Reshaping a minibinder against an Imm-5-like domain-containing protein

A lone tryptophan stands out in the binding site of our target, an Imm-5-like domain-containing protein. The site is mostly helical and rich in histidine, lysine and arginine. All structures and binding outcomes here come from computer modelling, and none has been measured in the laboratory.

Target sequence: MRKILFSRESACIQPLRSLIEKQTHKTLVLWALDCTPRFLDIFEKDFPNEKRPRELIGIAKQWAKGEVKMPVAKKAIHAAHNAATDAEGYPAAQAAARAIGHAAATIHVETHALGIVFYGLTALVYAEKPDDFDAFVTKECNWFLDRLKYWEANHDKVDMTWASFLRDENAPNKEALLRKKLKVKDQDMSVNSKPLFSMS

The starting binder has 80 residues in four helices: GLEDMDADDLSMRLYKLNKRYVALERAGKAGSREGREVAREAKAVAQELLRRRSIGQFLLLLSDEEEEDFDRVVDRMAAQ

Each mutant is made from the best design so far and compared with it.

The first substitution, R51F in binder helix 2, is predicted to be unfavorable for binding. Arg51 only grazes target Val184, and the phenylalanine mutant cannot be placed reliably on the target. So slight a contact does not explain the loss, and the arginine stays.

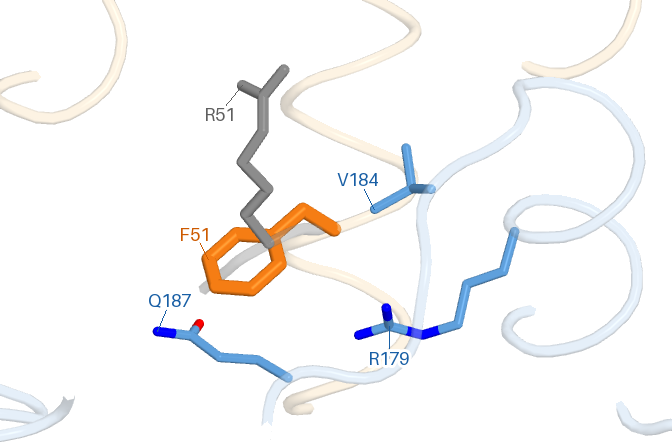
R51F laid onto the earlier pose near target Arg179 and Val184, with the old side chain gray, the new one orange and target residues blue. Dashes in these pictures mark polar contacts in a single prediction; the text counts only contacts that most of the models share.

In silico, L50K should lower affinity for the target. Leu50, also in helix 2, nestles against target Leu178, Arg179, Leu182 and Val184, and its backbone hydrogen-bonds to Arg179. The mutant has no dependable pose, but a positive charge probably suits neither the greasy patch nor the neighboring arginine. Leucine is kept.

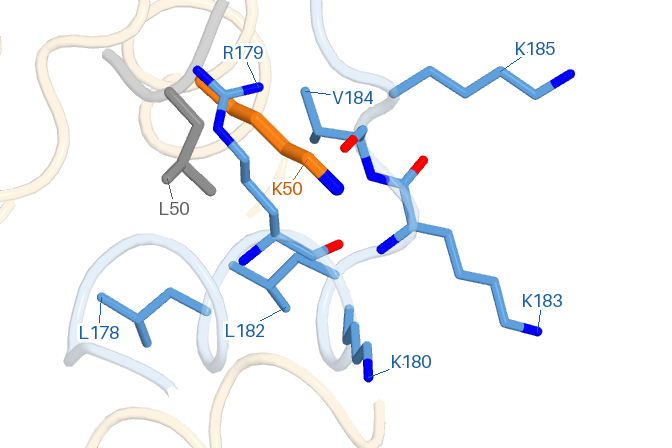
L50K laid onto the earlier pose beside target Leu178, Arg179, Leu182 and Val184.

No effect on affinity is expected from L60T. In helix 3, Leu60 lies against target Ile77, His102, Ala105 and His112, with a backbone hydrogen bond to His78. The smaller, polar threonine lets go of His102, keeps the rest and adds a hydrogen bond to His112. The trade appears to be even, and it is not carried forward.

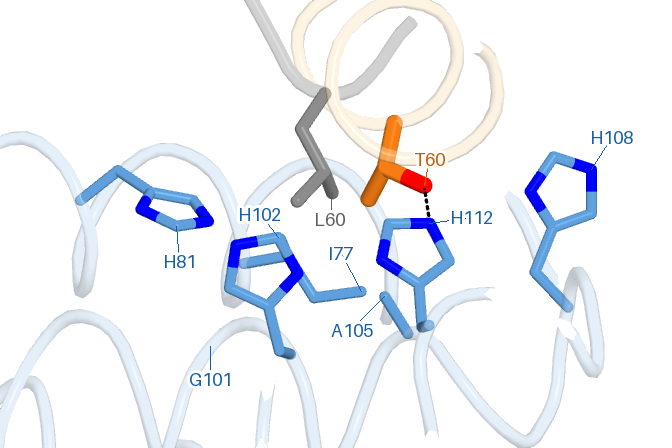
L60T among target Ile77, His102, Ala105 and His112.

L50Y is modelled as unfavorable for binding. Where leucine fits against the patch around target Leu178 and Leu182, tyrosine leaves the binder's placement uncertain. Its large, hydroxyl-tipped ring may be the wrong shape for this spot, and the mutant is dropped.

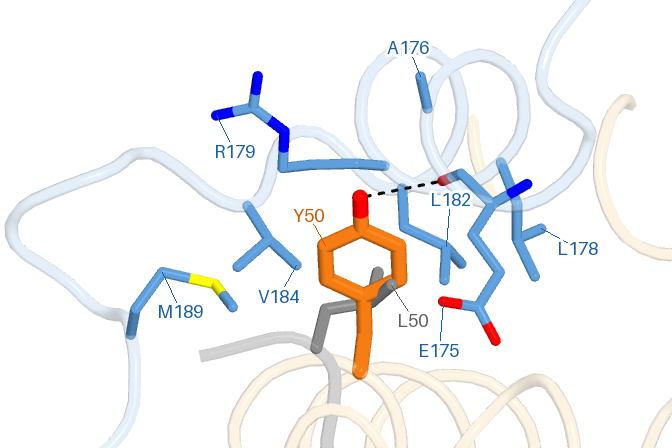
L50Y with target Leu178, Arg179, Leu182 and Val184.

In silico, L50R and E67Y together should lower affinity. They replace both the leucine on that patch and Glu67 of helix 4, which forms salt bridges to target Lys74 and Lys174. No trustworthy pose emerges. Lost packing or lost charge pairing could be responsible, but the pair does not separate the two, and neither substitution is kept.

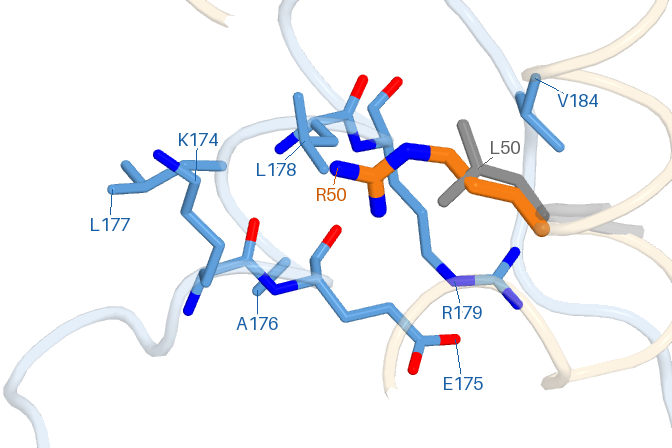
L50R laid onto the earlier pose near target Glu175, Leu178, Arg179 and Val184.

The expected effect of K43R on affinity is essentially none. Lys43 in helix 2 has no lasting contact with the target, and arginine preserves its charge, which may be why little changes. The mutant's pose is uncertain, however, and the starting binder remains the best design so far.

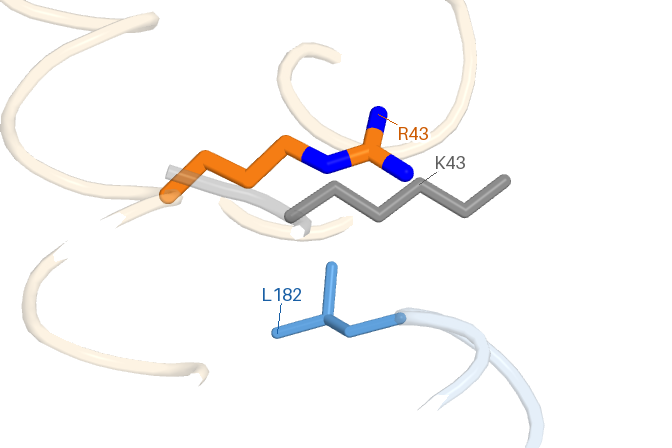
K43R with target Leu182.

Q57Y is predicted to be strongly favorable for binding. Gln57 in helix 3 rests against target His102. Tyrosine keeps that contact and also reaches target His81, both packing against it and hydrogen-bonding to it. An aromatic ring with a polar tip plausibly suits histidines, which offer flat faces and hydrogen-bonding nitrogens. Elsewhere, binder Asp6 gains a salt bridge to target Arg98 and a hydrogen bond to Tyr119, while binder Gly56 and Leu60 lose touch with target His112. This mutant becomes the best design so far.

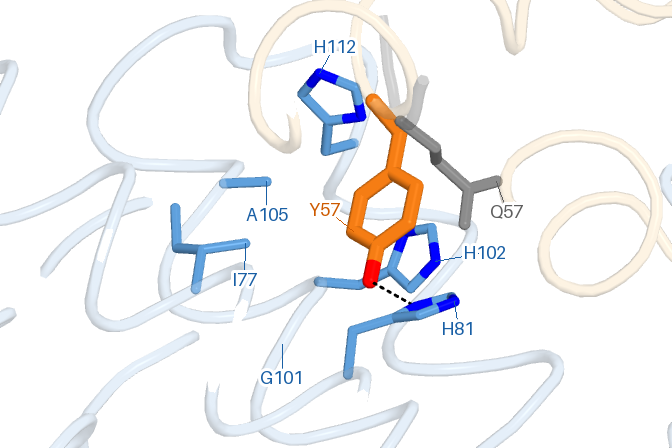
Q57Y, with the old binder laid onto the new pose, near target His81, His102 and His112.

In silico, A7D and S63T together should raise affinity. Before and after, binder position 7 in helix 1 only brushes target Tyr119, and loop position 63 only brushes target Lys74. The new contacts lie elsewhere: the backbone of binder Leu59 hydrogen-bonds to target Lys74, and binder Leu61 meets target His78. Extra negative charge may suit this basic site, but neither substitution can be credited alone. Both are carried forward.

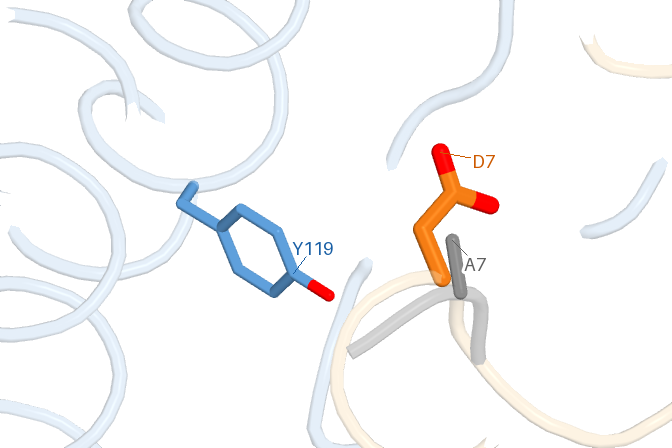
A7D beside target Tyr119.

The computed effect of Y57A on affinity is severely detrimental. Alanine retains the backbone hydrogen bond that Tyr57 now makes to target His112, but loses the hydrogen bond to His81 and the packing against His102. Binder Asp6, Asp8 and Asp9 also shed contacts with target Tyr119 or Arg98. This suggests that the tyrosine side chain steadies the wider interface, and it stays.

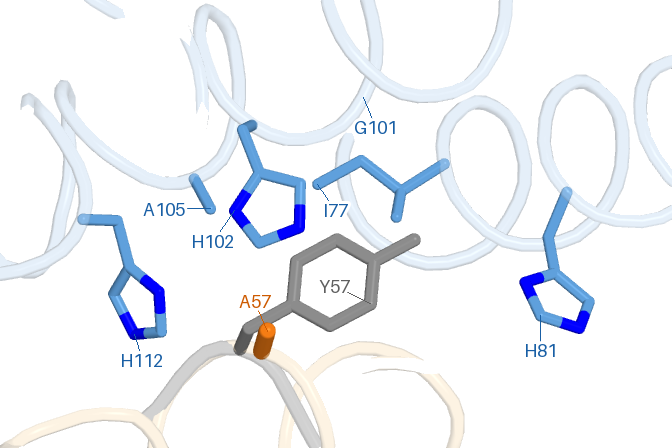
Y57A among target His81, His102 and His112.

M77Q is predicted to be highly unfavorable for binding. Met77 in helix 4 leans on target Leu182, whereas glutamine finds no stable partner. Although similar in length, its polar amide is probably a poor match for leucine. New packing appears at target Leu178 and Lys181, but binder Asp6 and Asp8 lose contacts. Methionine is retained.

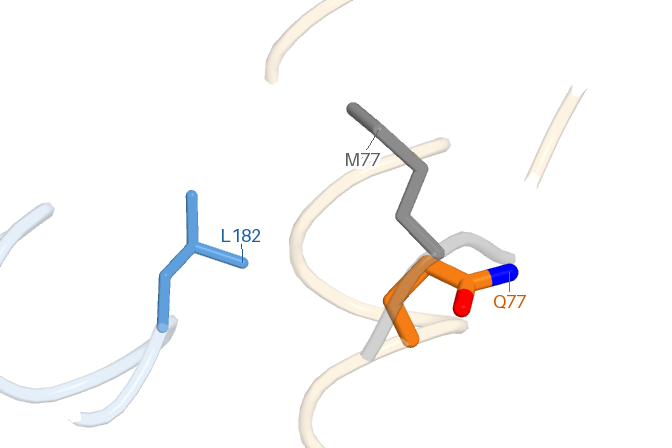
M77Q next to target Leu182.

In silico, A39L should raise affinity for the target. Neither alanine nor leucine at this helix 2 position touches the target consistently, and binder Phe70 even loses its packing against target Leu178, so the contacts do not explain the gain. Leucine might stabilize the binder's own fold. This mutant is now the best design so far.

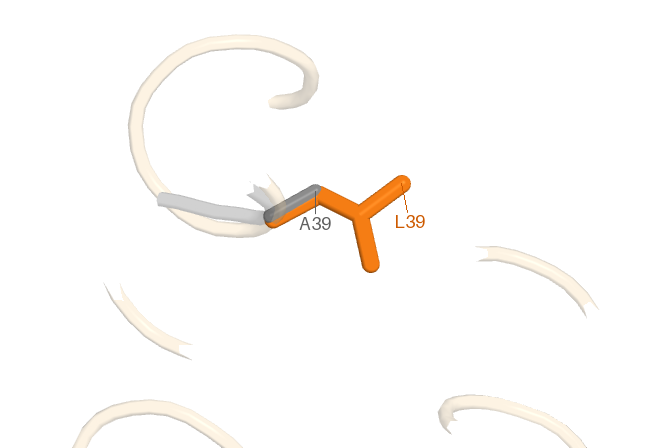
A39L, with no target residue close enough to be drawn.

The modelled effect of L60Y on affinity is strongly detrimental. Leu60 now sits against target Lys74, Ile77, Ala105 and His108. Tyrosine keeps these, reaches the target's tryptophan, Trp63, and hydrogen-bonds to His108. Other contacts form at target Arg8 and Leu178, but binder Asp6, Asp8 and Tyr15 lose contacts with target Tyr119, His81 and His78, respectively. The bulky ring may shift the binder at the expense of its first helix. Richer local contacts need not improve a design, and leucine stays.

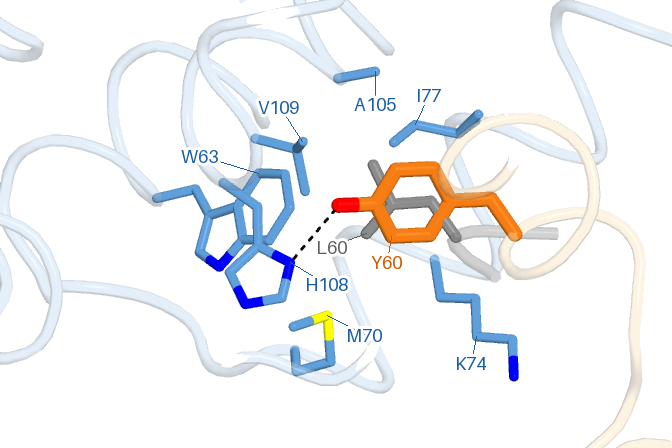
L60Y among target Trp63, Lys74, Ile77, Ala105 and His108.

Y57L is computed to be very unfavorable for binding. Like alanine, leucine holds the backbone bond to target His112 while giving up tyrosine's contacts with His81 and His102. The backbone of binder Asp8 also switches from target Tyr119 to His81. Hydrophobic bulk apparently cannot replace the ring and hydroxyl, so tyrosine remains.

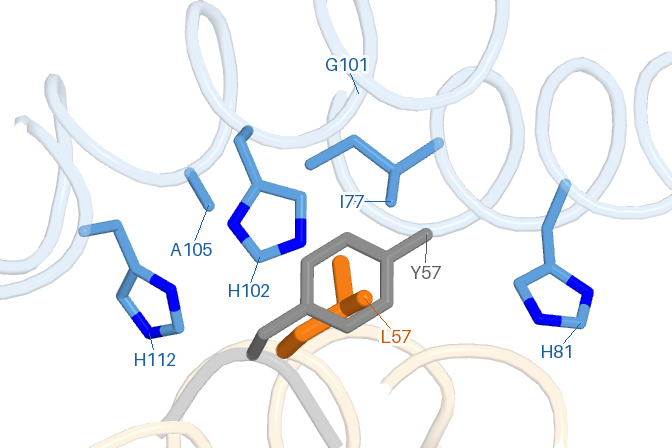
Y57L near target His81, His102 and His112.

In silico, R53K should not appreciably alter affinity. Arg53, in a binder loop, forms a salt bridge to target Asp186 and touches Arg8, but sits close to the like charges of target Arg8 and Arg179. Lysine keeps only the salt bridge. Reduced repulsion may offset the lost packing, and the substitution is not adopted.

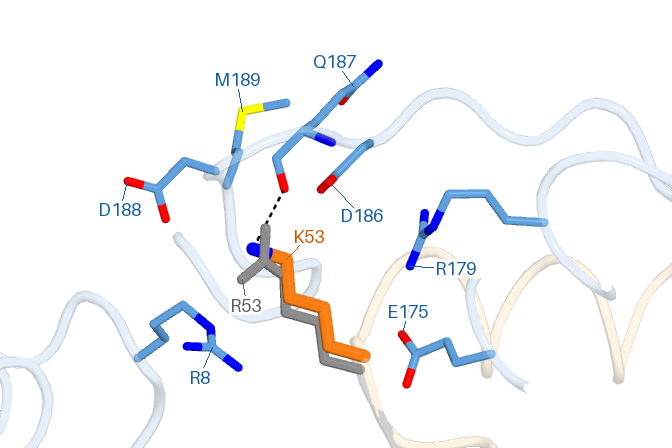
R53K with target Arg8, Arg179 and Asp186.

The predicted effect of I55Q on affinity is sharply detrimental. Ile55 in helix 3 is tucked against target Glu175 and Leu178, and with glutamine the binder has no convincing pose. A polar amide likely cannot replace the branched hydrocarbon here, and isoleucine is kept.

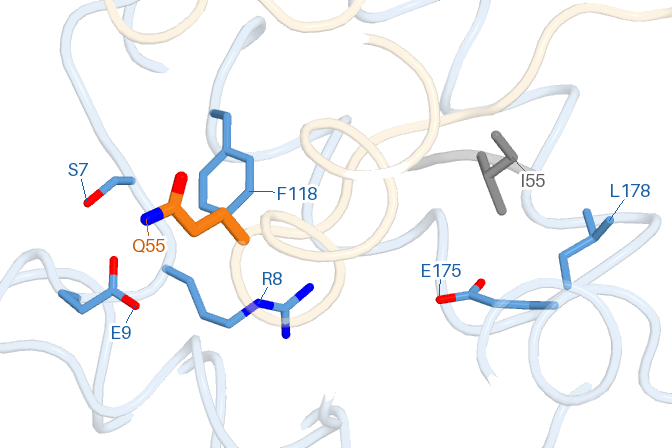
I55Q laid onto the earlier pose near target Arg8, Glu175 and Leu178.

R53G is expected to be unfavorable for binding. Glycine gives up the salt bridge to target Asp186 and the packing against Arg8, and merely skims Glu175 and Arg179. Since lysine is tolerated, the salt bridge is the likelier loss to matter, though a more flexible loop could contribute. Arginine stays.

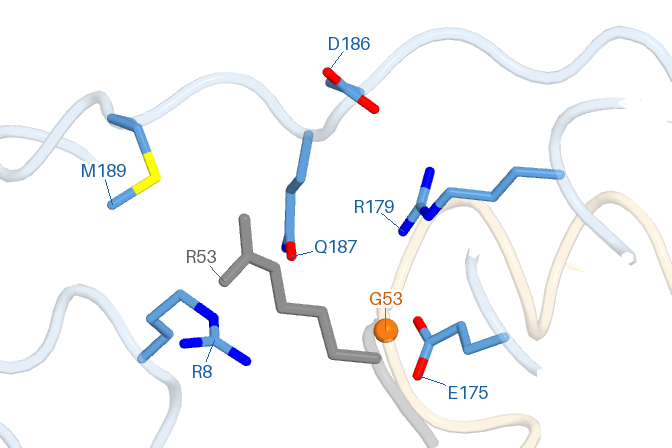
R53G near target Arg8, Glu175, Arg179 and Asp186.

The best design overall carries A7D, A39L, Q57Y and S63T, and is predicted to bind far better than the starting binder.

Final sequence: GLEDMDDDDLSMRLYKLNKRYVALERAGKAGSREGREVLREAKAVAQELLRRRSIGYFLLLLTDEEEEDFDRVVDRMAAQ

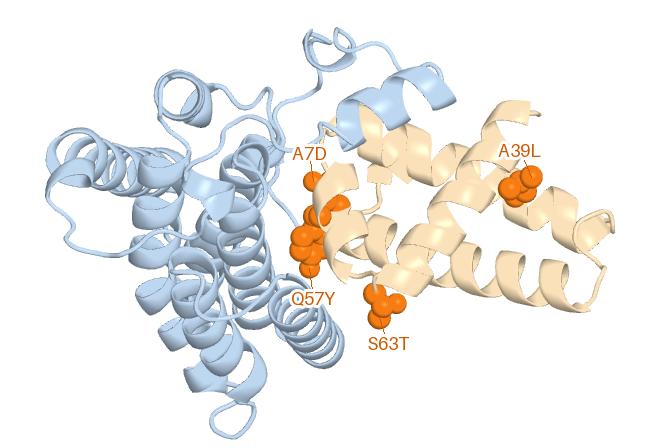
The final complex, with the target pale blue, the binder pale orange and the side chains changed by A7D, A39L, Q57Y and S63T as orange spheres.

For this target, the predictions favor tyrosine at binder position 57, engaging target His81 and His102. They also favor the nonpolar binder residues Leu50, Ile55 and Met77 over the patch around target Leu178 and Leu182. Position 60 does best with a modest side chain, leucine or threonine, and position 53 with a positive one that reaches target Asp186.

Acidic binder residues complete the modelled interface, though they are not tested individually: Asp6 and Asp9 pair with target Arg98, while Asp64, Glu67, Asp71 and Asp75 meet the target's Lys74, Lys174 or Lys181. Binder Leu39, and Asp7 together with Thr63, are favored for less clear reasons.

The predictions argue against lysine or tyrosine at binder position 50, phenylalanine at 51, glycine at 53, glutamine at 55 or 77, losing the tyrosine at 57, and placing one at 60.